The target is the chaperone NapD from Xanthomonadaceae. Its binding site is a largely hydrophobic face of a beta sheet, bordered by acidic residues, a short helix and loops.

Target sequence: MSDPRPEWHVASLVVRHRPEARDALAAAVATTDGLELAMQEDTCSVLLQESDGTRGLMASIDVLQAVAGVMAVNLVYHHAEPTSAIDRDLAPADTRTQDTTGATA

The starting design is a helical minibinder of 80 residues: SRRREVAAEKLEAIKAQGRKALAEYSGVSEEEIAEMDRRADEMMEEKEEEWIRMSLRDRIRALIIMAHEVAFRFLSERRQ

The predicted pose of the binder on its target:
Amino acid sequence: MSDPRPEWHVASLVVRHRPEARDALAAAVATTDGLELAMQEDTCSVLLQESDGTRGLMASIDVLQAVAGVMAVNLVYHHAEPTSAIDRDLAPADTRTQDTTGATA
Amino acid sequence: SRRREVAAEKLEAIKAQGRKALAEYSGVSEEEIAEMDRRADEMMEEKEEEWIRMSLRDRIRALIIMAHEVAFRFLSERRQ
């Protein structure tokens, strides 16, 4: 039975590009699952990339490198967690009101 | 609570790794990034209610985004 626990991978990518590639890059990001535009300047854009593994990250990098005018795609940060861990609230949502049974200070 | 303590340790490790990665990408020293982290923490206090309701995923994403914003702002001030 399956044992690959799904993992959540997040990465930041810094893309250096010509100024005229800015809009095409933004469009490629908007149409690519897992990519999100975090910041964009005339020749440098910062993206977040989420995936379930390094293959998804590589696929995103390939998409970005294919955009005309993109000069470099650099992976700046990469982090992974088990997917089951990242969607849980880290603090009870304020946290004791609705479920008062068992909540104590 | 144990969950909060574990989550806080994990978030601190992510922050420390993010500082190192940003220093390499931006050319700003880790000490300067650490000062920028203090400024970012002050900004987060203004949004504390929203922050404490966020999942680990949302907090990690927010930390990464804020680190890039602080580095970009710092670089812009230094270049001009």

Every structure and outcome here is computed, and none has been confirmed by experiment. Each candidate modifies the incumbent, the best design so far, and its replacements carry forward only if it takes over. Replaced residues belong to the binder, and the partners they touch belong to the target.

The first candidate changes Arg57 to Trp, Arg59 to Tyr and His68 to Asn. Arg57 touches Trp8 and Ile86 and forms salt bridges with Glu50 and Asp87, Arg59 meets Leu90, and His68 meets Val46. Predicted binding is about the same. Trp57 loses the bridges but adds His9, Val10 and Glu81, Tyr59 keeps Leu90, and Asn68 hydrogen-bonds to Ser12, so gains may offset losses.

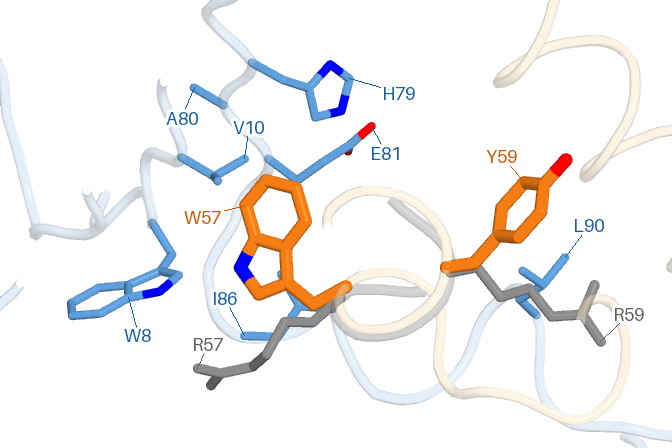
Arg57 to Trp and Arg59 to Tyr near Trp8, Ile86 and Leu90, with old side chains gray, new ones orange and target residues blue. Each close-up shows one of several predicted models, with close polar atoms joined by dashes; the description keeps to bonds found in a majority of the models.

Next come Gly18 to Ala and Tyr25 to Phe in the first helix, where Gly18 grazes Tyr77 and Tyr25 covers Val14 and Val76. Predicted binding is much stronger, and this becomes the incumbent. Ala18 rests against Tyr77, while Phe25 keeps both valines and adds Asn74. A helix-friendly methyl group and a less polar ring could each suit this hydrophobic patch.

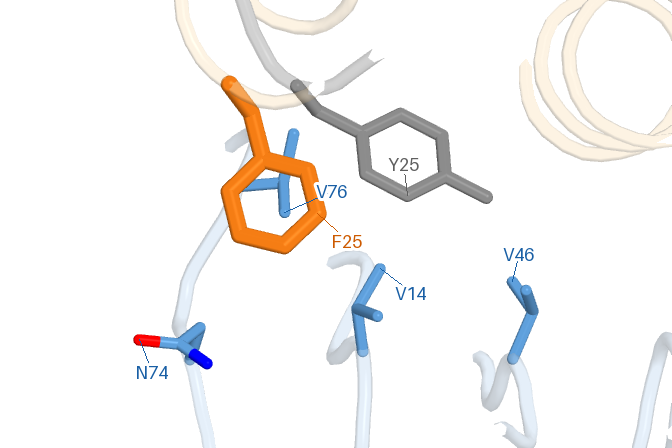
Tyr25 to Phe beside the target's Val14, Asn74 and Val76.

Ala18 to Phe, against Tyr77, is paired with Arg61 to Met in the third helix. Arg61 touches Trp8 and Leu48 and bridges to Glu36 and Glu50. The pair makes predicted binding much weaker. Met61 keeps the nonpolar contacts but loses both salt bridges, a likely cost, though Phe18 may also crowd Tyr77.

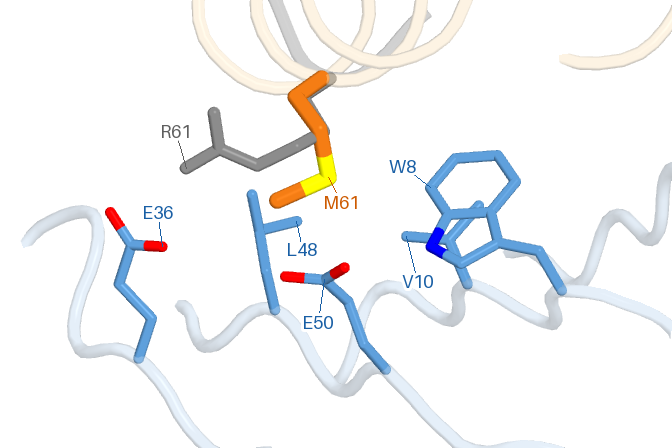
Arg61 to Met among the target's Trp8, Glu36 and Glu50.

Another candidate combines Lys10 to Arg, Arg57 to Lys and Arg59 to His, whose original partners include Glu81, Glu50 and Leu90, respectively. Predicted binding is far weaker. Arg10 bridges to Glu81 and Asp89, but His59 leaves Leu90, and Lys57 loses Glu50 and a backbone hydrogen bond to Ile86. Positive charge alone may be insufficient at position 57.

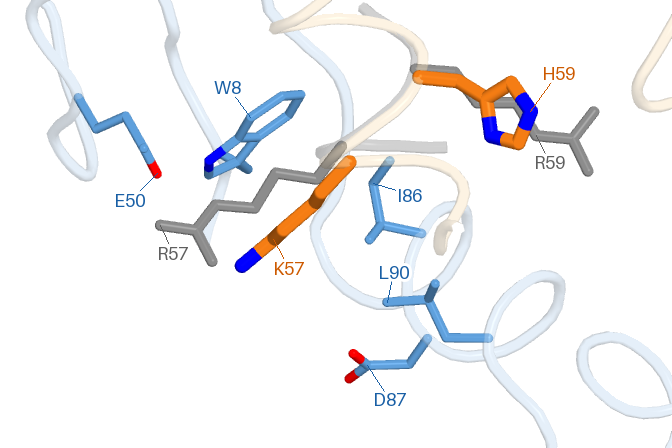
Arg57 to Lys and Arg59 to His near the target's Glu50, Ile86 and Leu90.

Ile14 to Leu and Ala18 to Gly alter two neighbors of the target's Tyr77, with Ile14 also reaching His79. Here predicted binding is weaker. Leu14 keeps both partners, but Gly18 hardly reaches Tyr77, and the binder's Gln17 loses its hydrogen bond to that tyrosine. This suggests that the alanine's methyl group is useful.

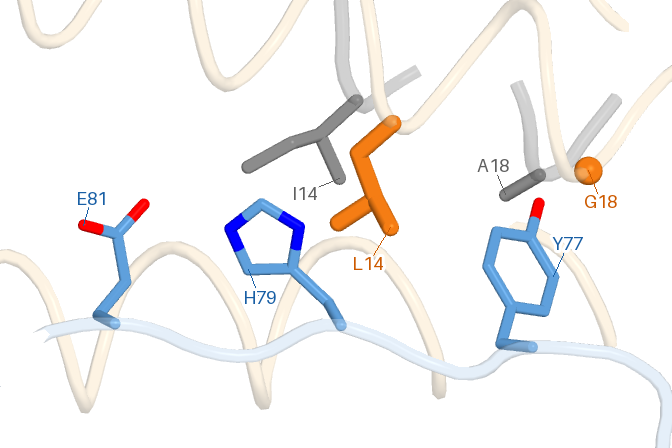
Ile14 to Leu and Ala18 to Gly beside the target's Tyr77 and His79.

Where a loop enters the third helix, Ser55 to Trp replaces a contact with Asp87, and Leu56 to Asn replaces contacts with Ala85, Ile86 and Leu90. Predicted binding is much weaker. The binder cannot be placed reliably, so its new contacts are unknown. Added bulk or the loss of a hydrophobic side chain could be responsible.

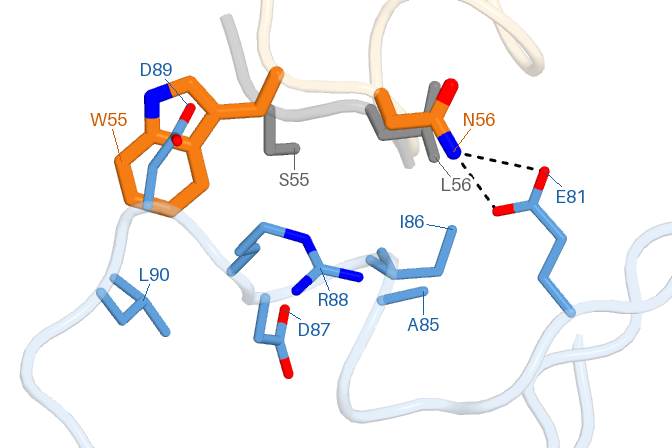
Ser55 to Trp and Leu56 to Asn near the target's Ile86, Asp87 and Leu90.

Ile52 to Leu comes with Arg57 to Leu. Ile52 skims the target's loop from Leu90 to Pro92, while Arg57 holds Trp8, Glu50 and Ile86. The result is far weaker predicted binding. Leu52 has no lasting partner, and Leu57 still touches Trp8 and Ile86 but lacks the salt bridge and backbone hydrogen bond, perhaps with too little new surface to compensate.

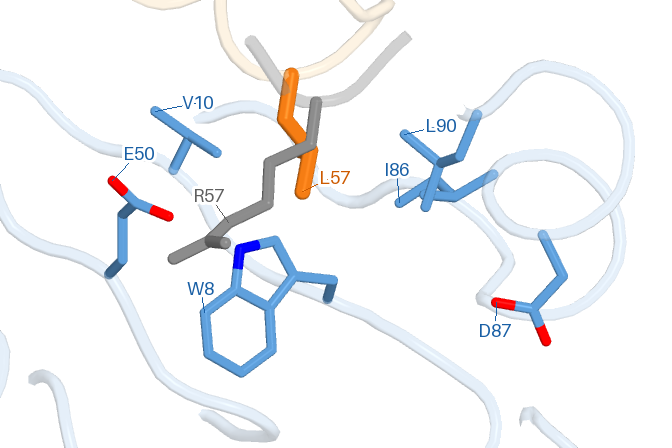
Arg57 to Leu among the target's Trp8, Glu50 and Ile86.

The next replacements are Ala7 to Glu and Ser76 to Lys. Ala7 lies against Leu90, and Ser76 has no regular partner. Predicted binding is stronger, and both carry forward. Glu7 gives up Leu90, while Lys76 brushes Glu41. Attraction between those opposite charges may help, but the contacts explain little.

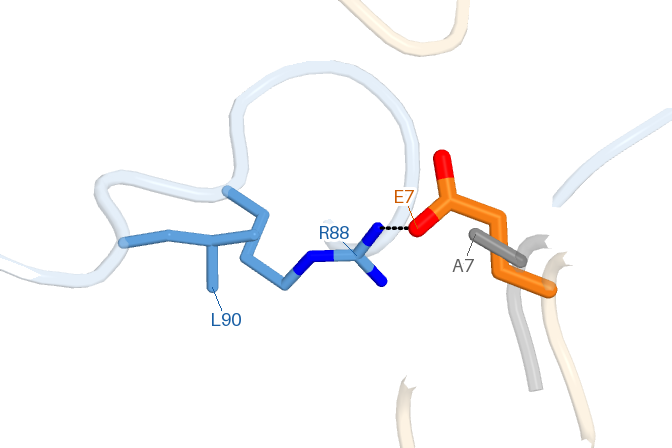
Ala7 to Glu near the target's Arg88 and Leu90.

Ala40 to His, off the interface, accompanies Arg61 to Lys, at the bridges to Glu36 and Glu50. Predicted binding is essentially unchanged, so the incumbent stays. Lys61 keeps both bridges and lies along Trp8 and Leu48, suggesting that either long, positive side chain serves here.

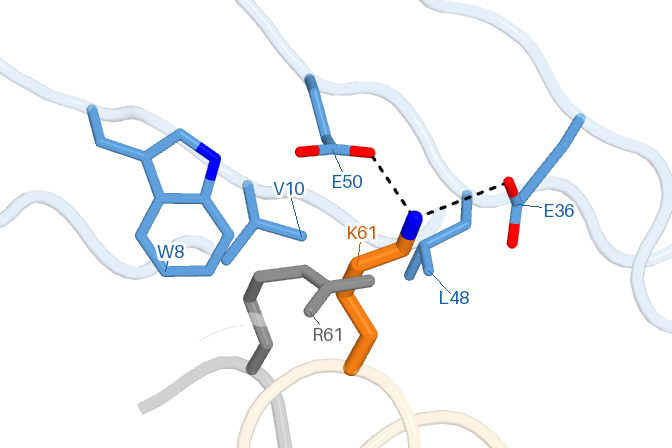
Arg61 to Lys facing the target's Glu36 and Glu50.

Ala21 to Asp and Ile64 to Tyr fall over the sheet, where Ala21 meets Val76 and Tyr77, and Ile64 meets Val10, Leu48 and Tyr77. Predicted binding is much weaker, and no trustworthy arrangement emerges. Burying a charge or a larger polar ring plausibly disrupts this hydrophobic center.

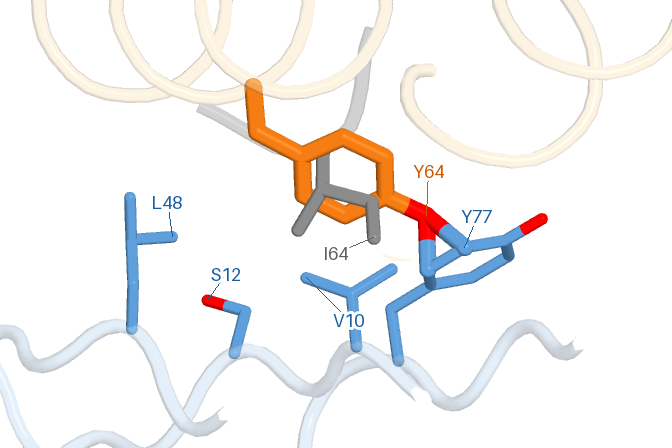
Ile64 to Tyr among the target's Val10, Leu48 and Tyr77.

Arg4 to Ile changes a residue with no stable contact, while Ala21 to Val enlarges the one facing Val76 and Tyr77. Predicted binding comes out far weaker. Val21 keeps both neighbors, but the binder's Gln17 loses its hydrogen bond to Tyr77. There may be too little room for a branched side chain.

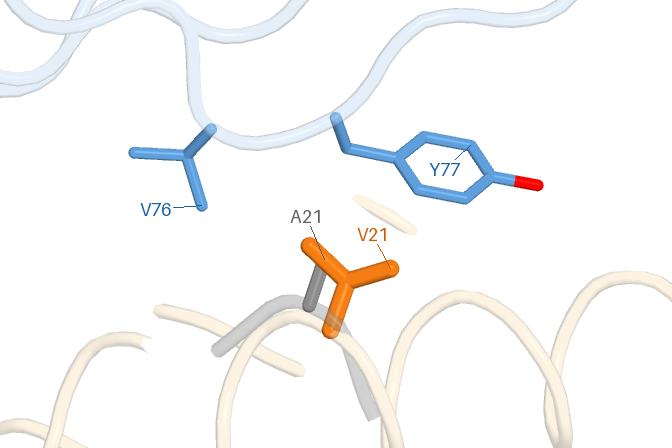
Ala21 to Val against the target's Val76 and Tyr77.

Phe25 to Leu and Arg57 to Phe follow. Phe25 covers Val14, Asn74 and Val76, and Arg57 engages Trp8, Glu50 and Ile86. Together they give much weaker predicted binding. Leu25 retains only Val14, and Phe57 trades Glu50 for Glu81 and Thr83. Since the candidate with Trp57 tolerated a similar trade, the missing ring at 25 is a reasonable suspect.

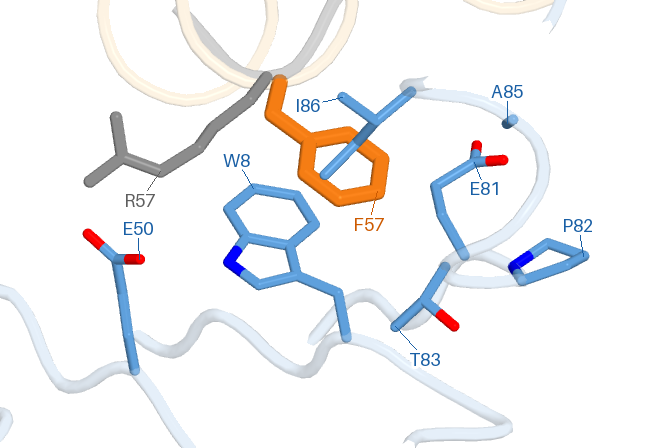
Arg57 to Phe near the target's Trp8, Glu81 and Ile86.

Arg3 to Phe removes a positive charge near the target's Arg88, and Leu22 to Phe enlarges a residue touching Val76. Predicted binding is far weaker. Phe3 finds no steady partner, while Phe22 reaches both Val14 and Val76. The contacts do not explain the drop.

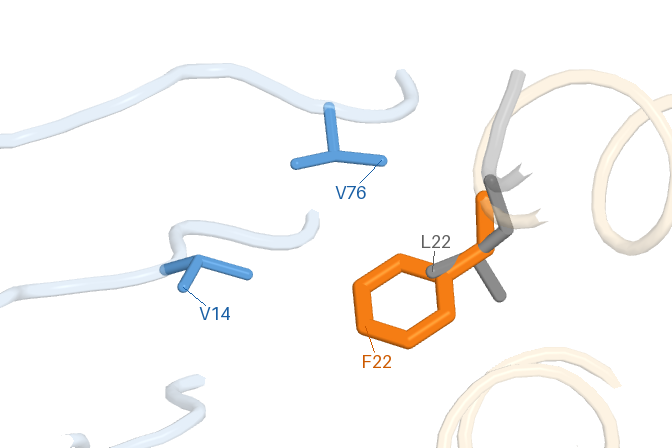
Leu22 to Phe beside the target's Val14 and Val76.

Ile14 to Val shortens the side chain against Tyr77 and His79, alongside Arg61 to Lys opposite Glu36 and Glu50. Predicted binding holds about level. Val14 keeps both neighbors and Lys61 both bridges, which probably explains why little changes.

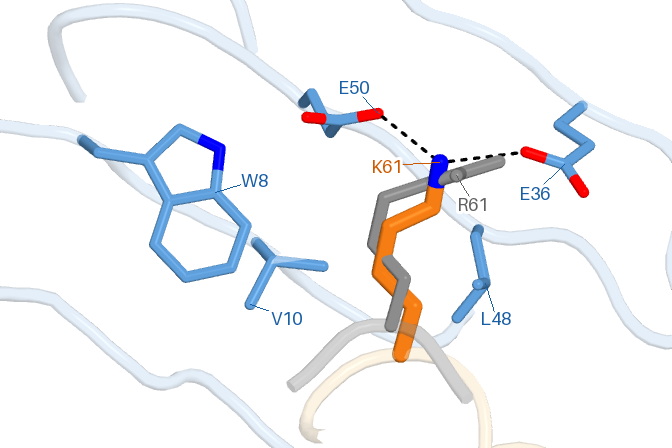
Arg61 to Lys with the target's Trp8, Glu36 and Glu50.

Glu5 to Gln, Gln17 to Glu and Arg61 to Lys arrive together. Glu5 has no regular partner, Gln17 hydrogen-bonds to Tyr77, and Arg61 pairs with Glu36 and Glu50. Again, predicted binding is about the same. Glu17 and Lys61 preserve those interactions, apparently standing in adequately.

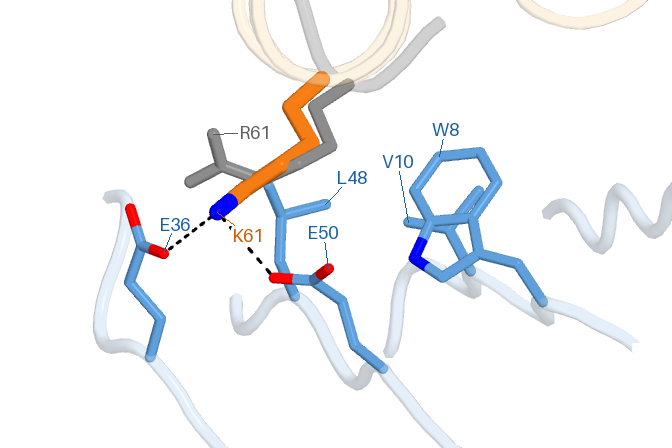
Arg61 to Lys near the target's Glu36, Leu48 and Glu50.

Another candidate changes Lys10 to Arg at Glu81, Leu56 to Met at Ile86, and Arg61 to Gly at Glu36, Leu48 and Glu50. Predicted binding is much weaker. Arg10 and Met56 keep those partners, whereas Gly61 only grazes Leu48. As with methionine at 61, the lost salt bridges are a likely cause, and glycine may also loosen the helix.

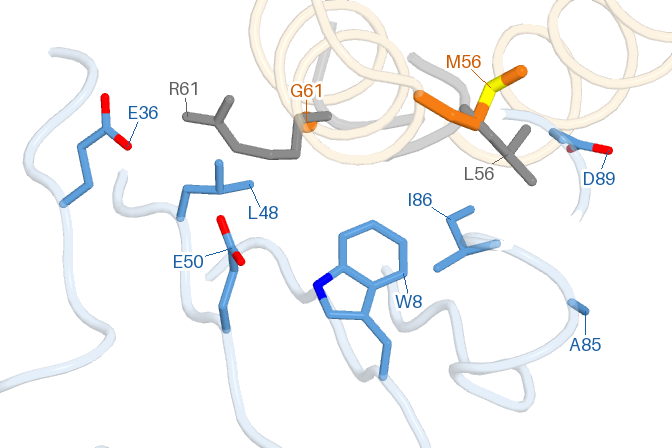
Leu56 to Met and Arg61 to Gly near the target's Glu36, Glu50 and Ile86.

Arg4 to Ile, outside the contact surface, returns with Glu69 to Asp, which shortens a side chain lying on Met39. This time predicted binding is weaker. Asp69 still touches Met39 and Ile4 has no lasting partner, leaving the cause unclear.

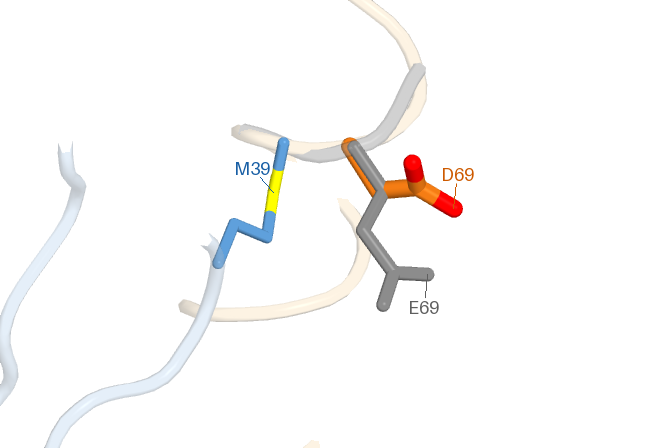
Glu69 to Asp beside the target's Met39.

Ile14 to Val, at Tyr77 and His79, and Arg61 to Lys, at Glu36 and Glu50, now join Glu30 to Pro, off the interface in the second helix. Predicted binding is stronger, making this the incumbent. Val14 keeps His79, Lys61 keeps both bridges, and Pro30 makes no steady contact. Because the other two replacements were neutral as a pair, proline appears to make the difference, perhaps by stiffening the start of its helix.

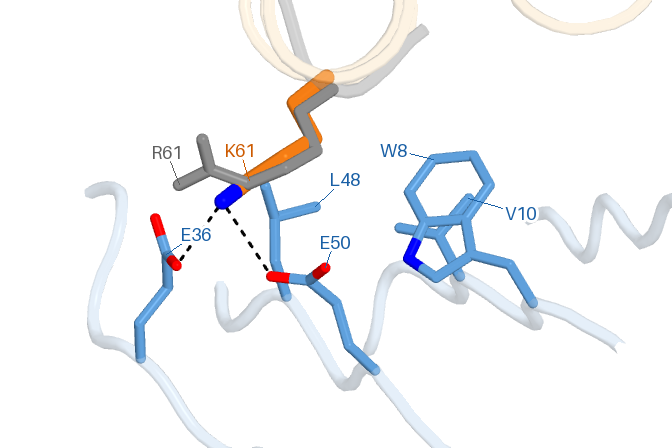
Arg61 to Lys among the target's Trp8, Glu36, Leu48 and Glu50.

Gln17 to Glu, at the hydrogen bond to Tyr77, is combined with Lys20 to Glu and Ala40 to His, both without regular partners. Predicted binding is weaker, although the contacts stay the same. Glu17 and His40 each appeared in neutral candidates, so suspicion falls on Glu20, or on accumulated negative charge near an acidic target.

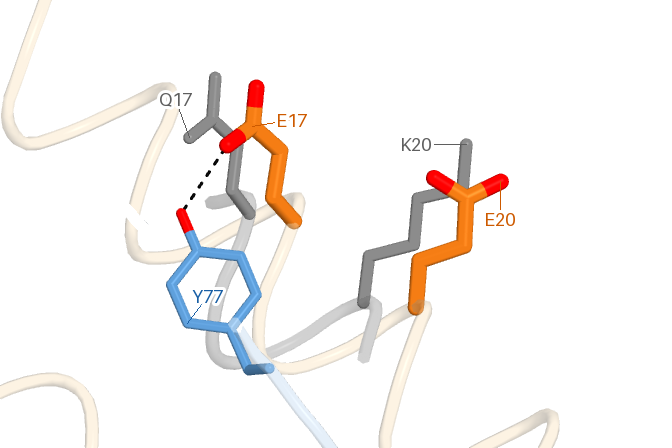
Gln17 to Glu and Lys20 to Glu with the target's Tyr77.

The best design overall carries Glu7, Val14, Ala18, Phe25, Pro30, Lys61 and Lys76. Its interface is confidently modelled, and its predicted binding is much stronger than that of the starting design.

Final sequence: SRRREVEAEKLEAVKAQARKALAEFSGVSPEEIAEMDRRADEMMEEKEEEWIRMSLRDRIKALIIMAHEVAFRFLKERRQ

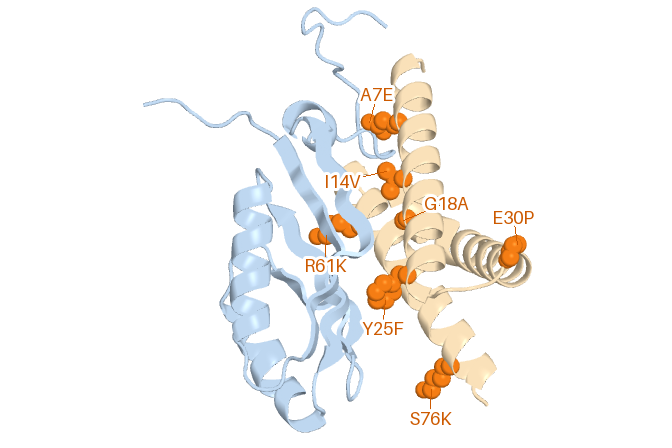
The final complex, with the target pale blue, the binder pale orange and the changed side chains as orange spheres.

For this target, the predictions favor a close hydrophobic fit flanked by positive charges. On the binder's first helix, that means alanines at 18 and 21 against the target's Val76 and Tyr77 patch, Leu22 alongside, and Phe25 over the target's Val14. On the third helix, Leu56, Ile60, Ile64, Ile65 and Phe72 supply nonpolar contacts, though their individual contributions are untested. Position 61 favors lysine or arginine to pair with the target's Glu36 and Glu50. At 57, arginine combines a salt bridge with contact to the target's Trp8 and Ile86, and among the alternatives only the candidate with tryptophan holds level. Proline at 30 seems to help indirectly.

Because replacements came in groups, the warnings are tentative. The predictions disfavor extra bulk at binder positions 18, 21 and 22, charged or polar side chains at 21, 56 and 64, loss of the ring at 25, and loss of the positive charge at 61.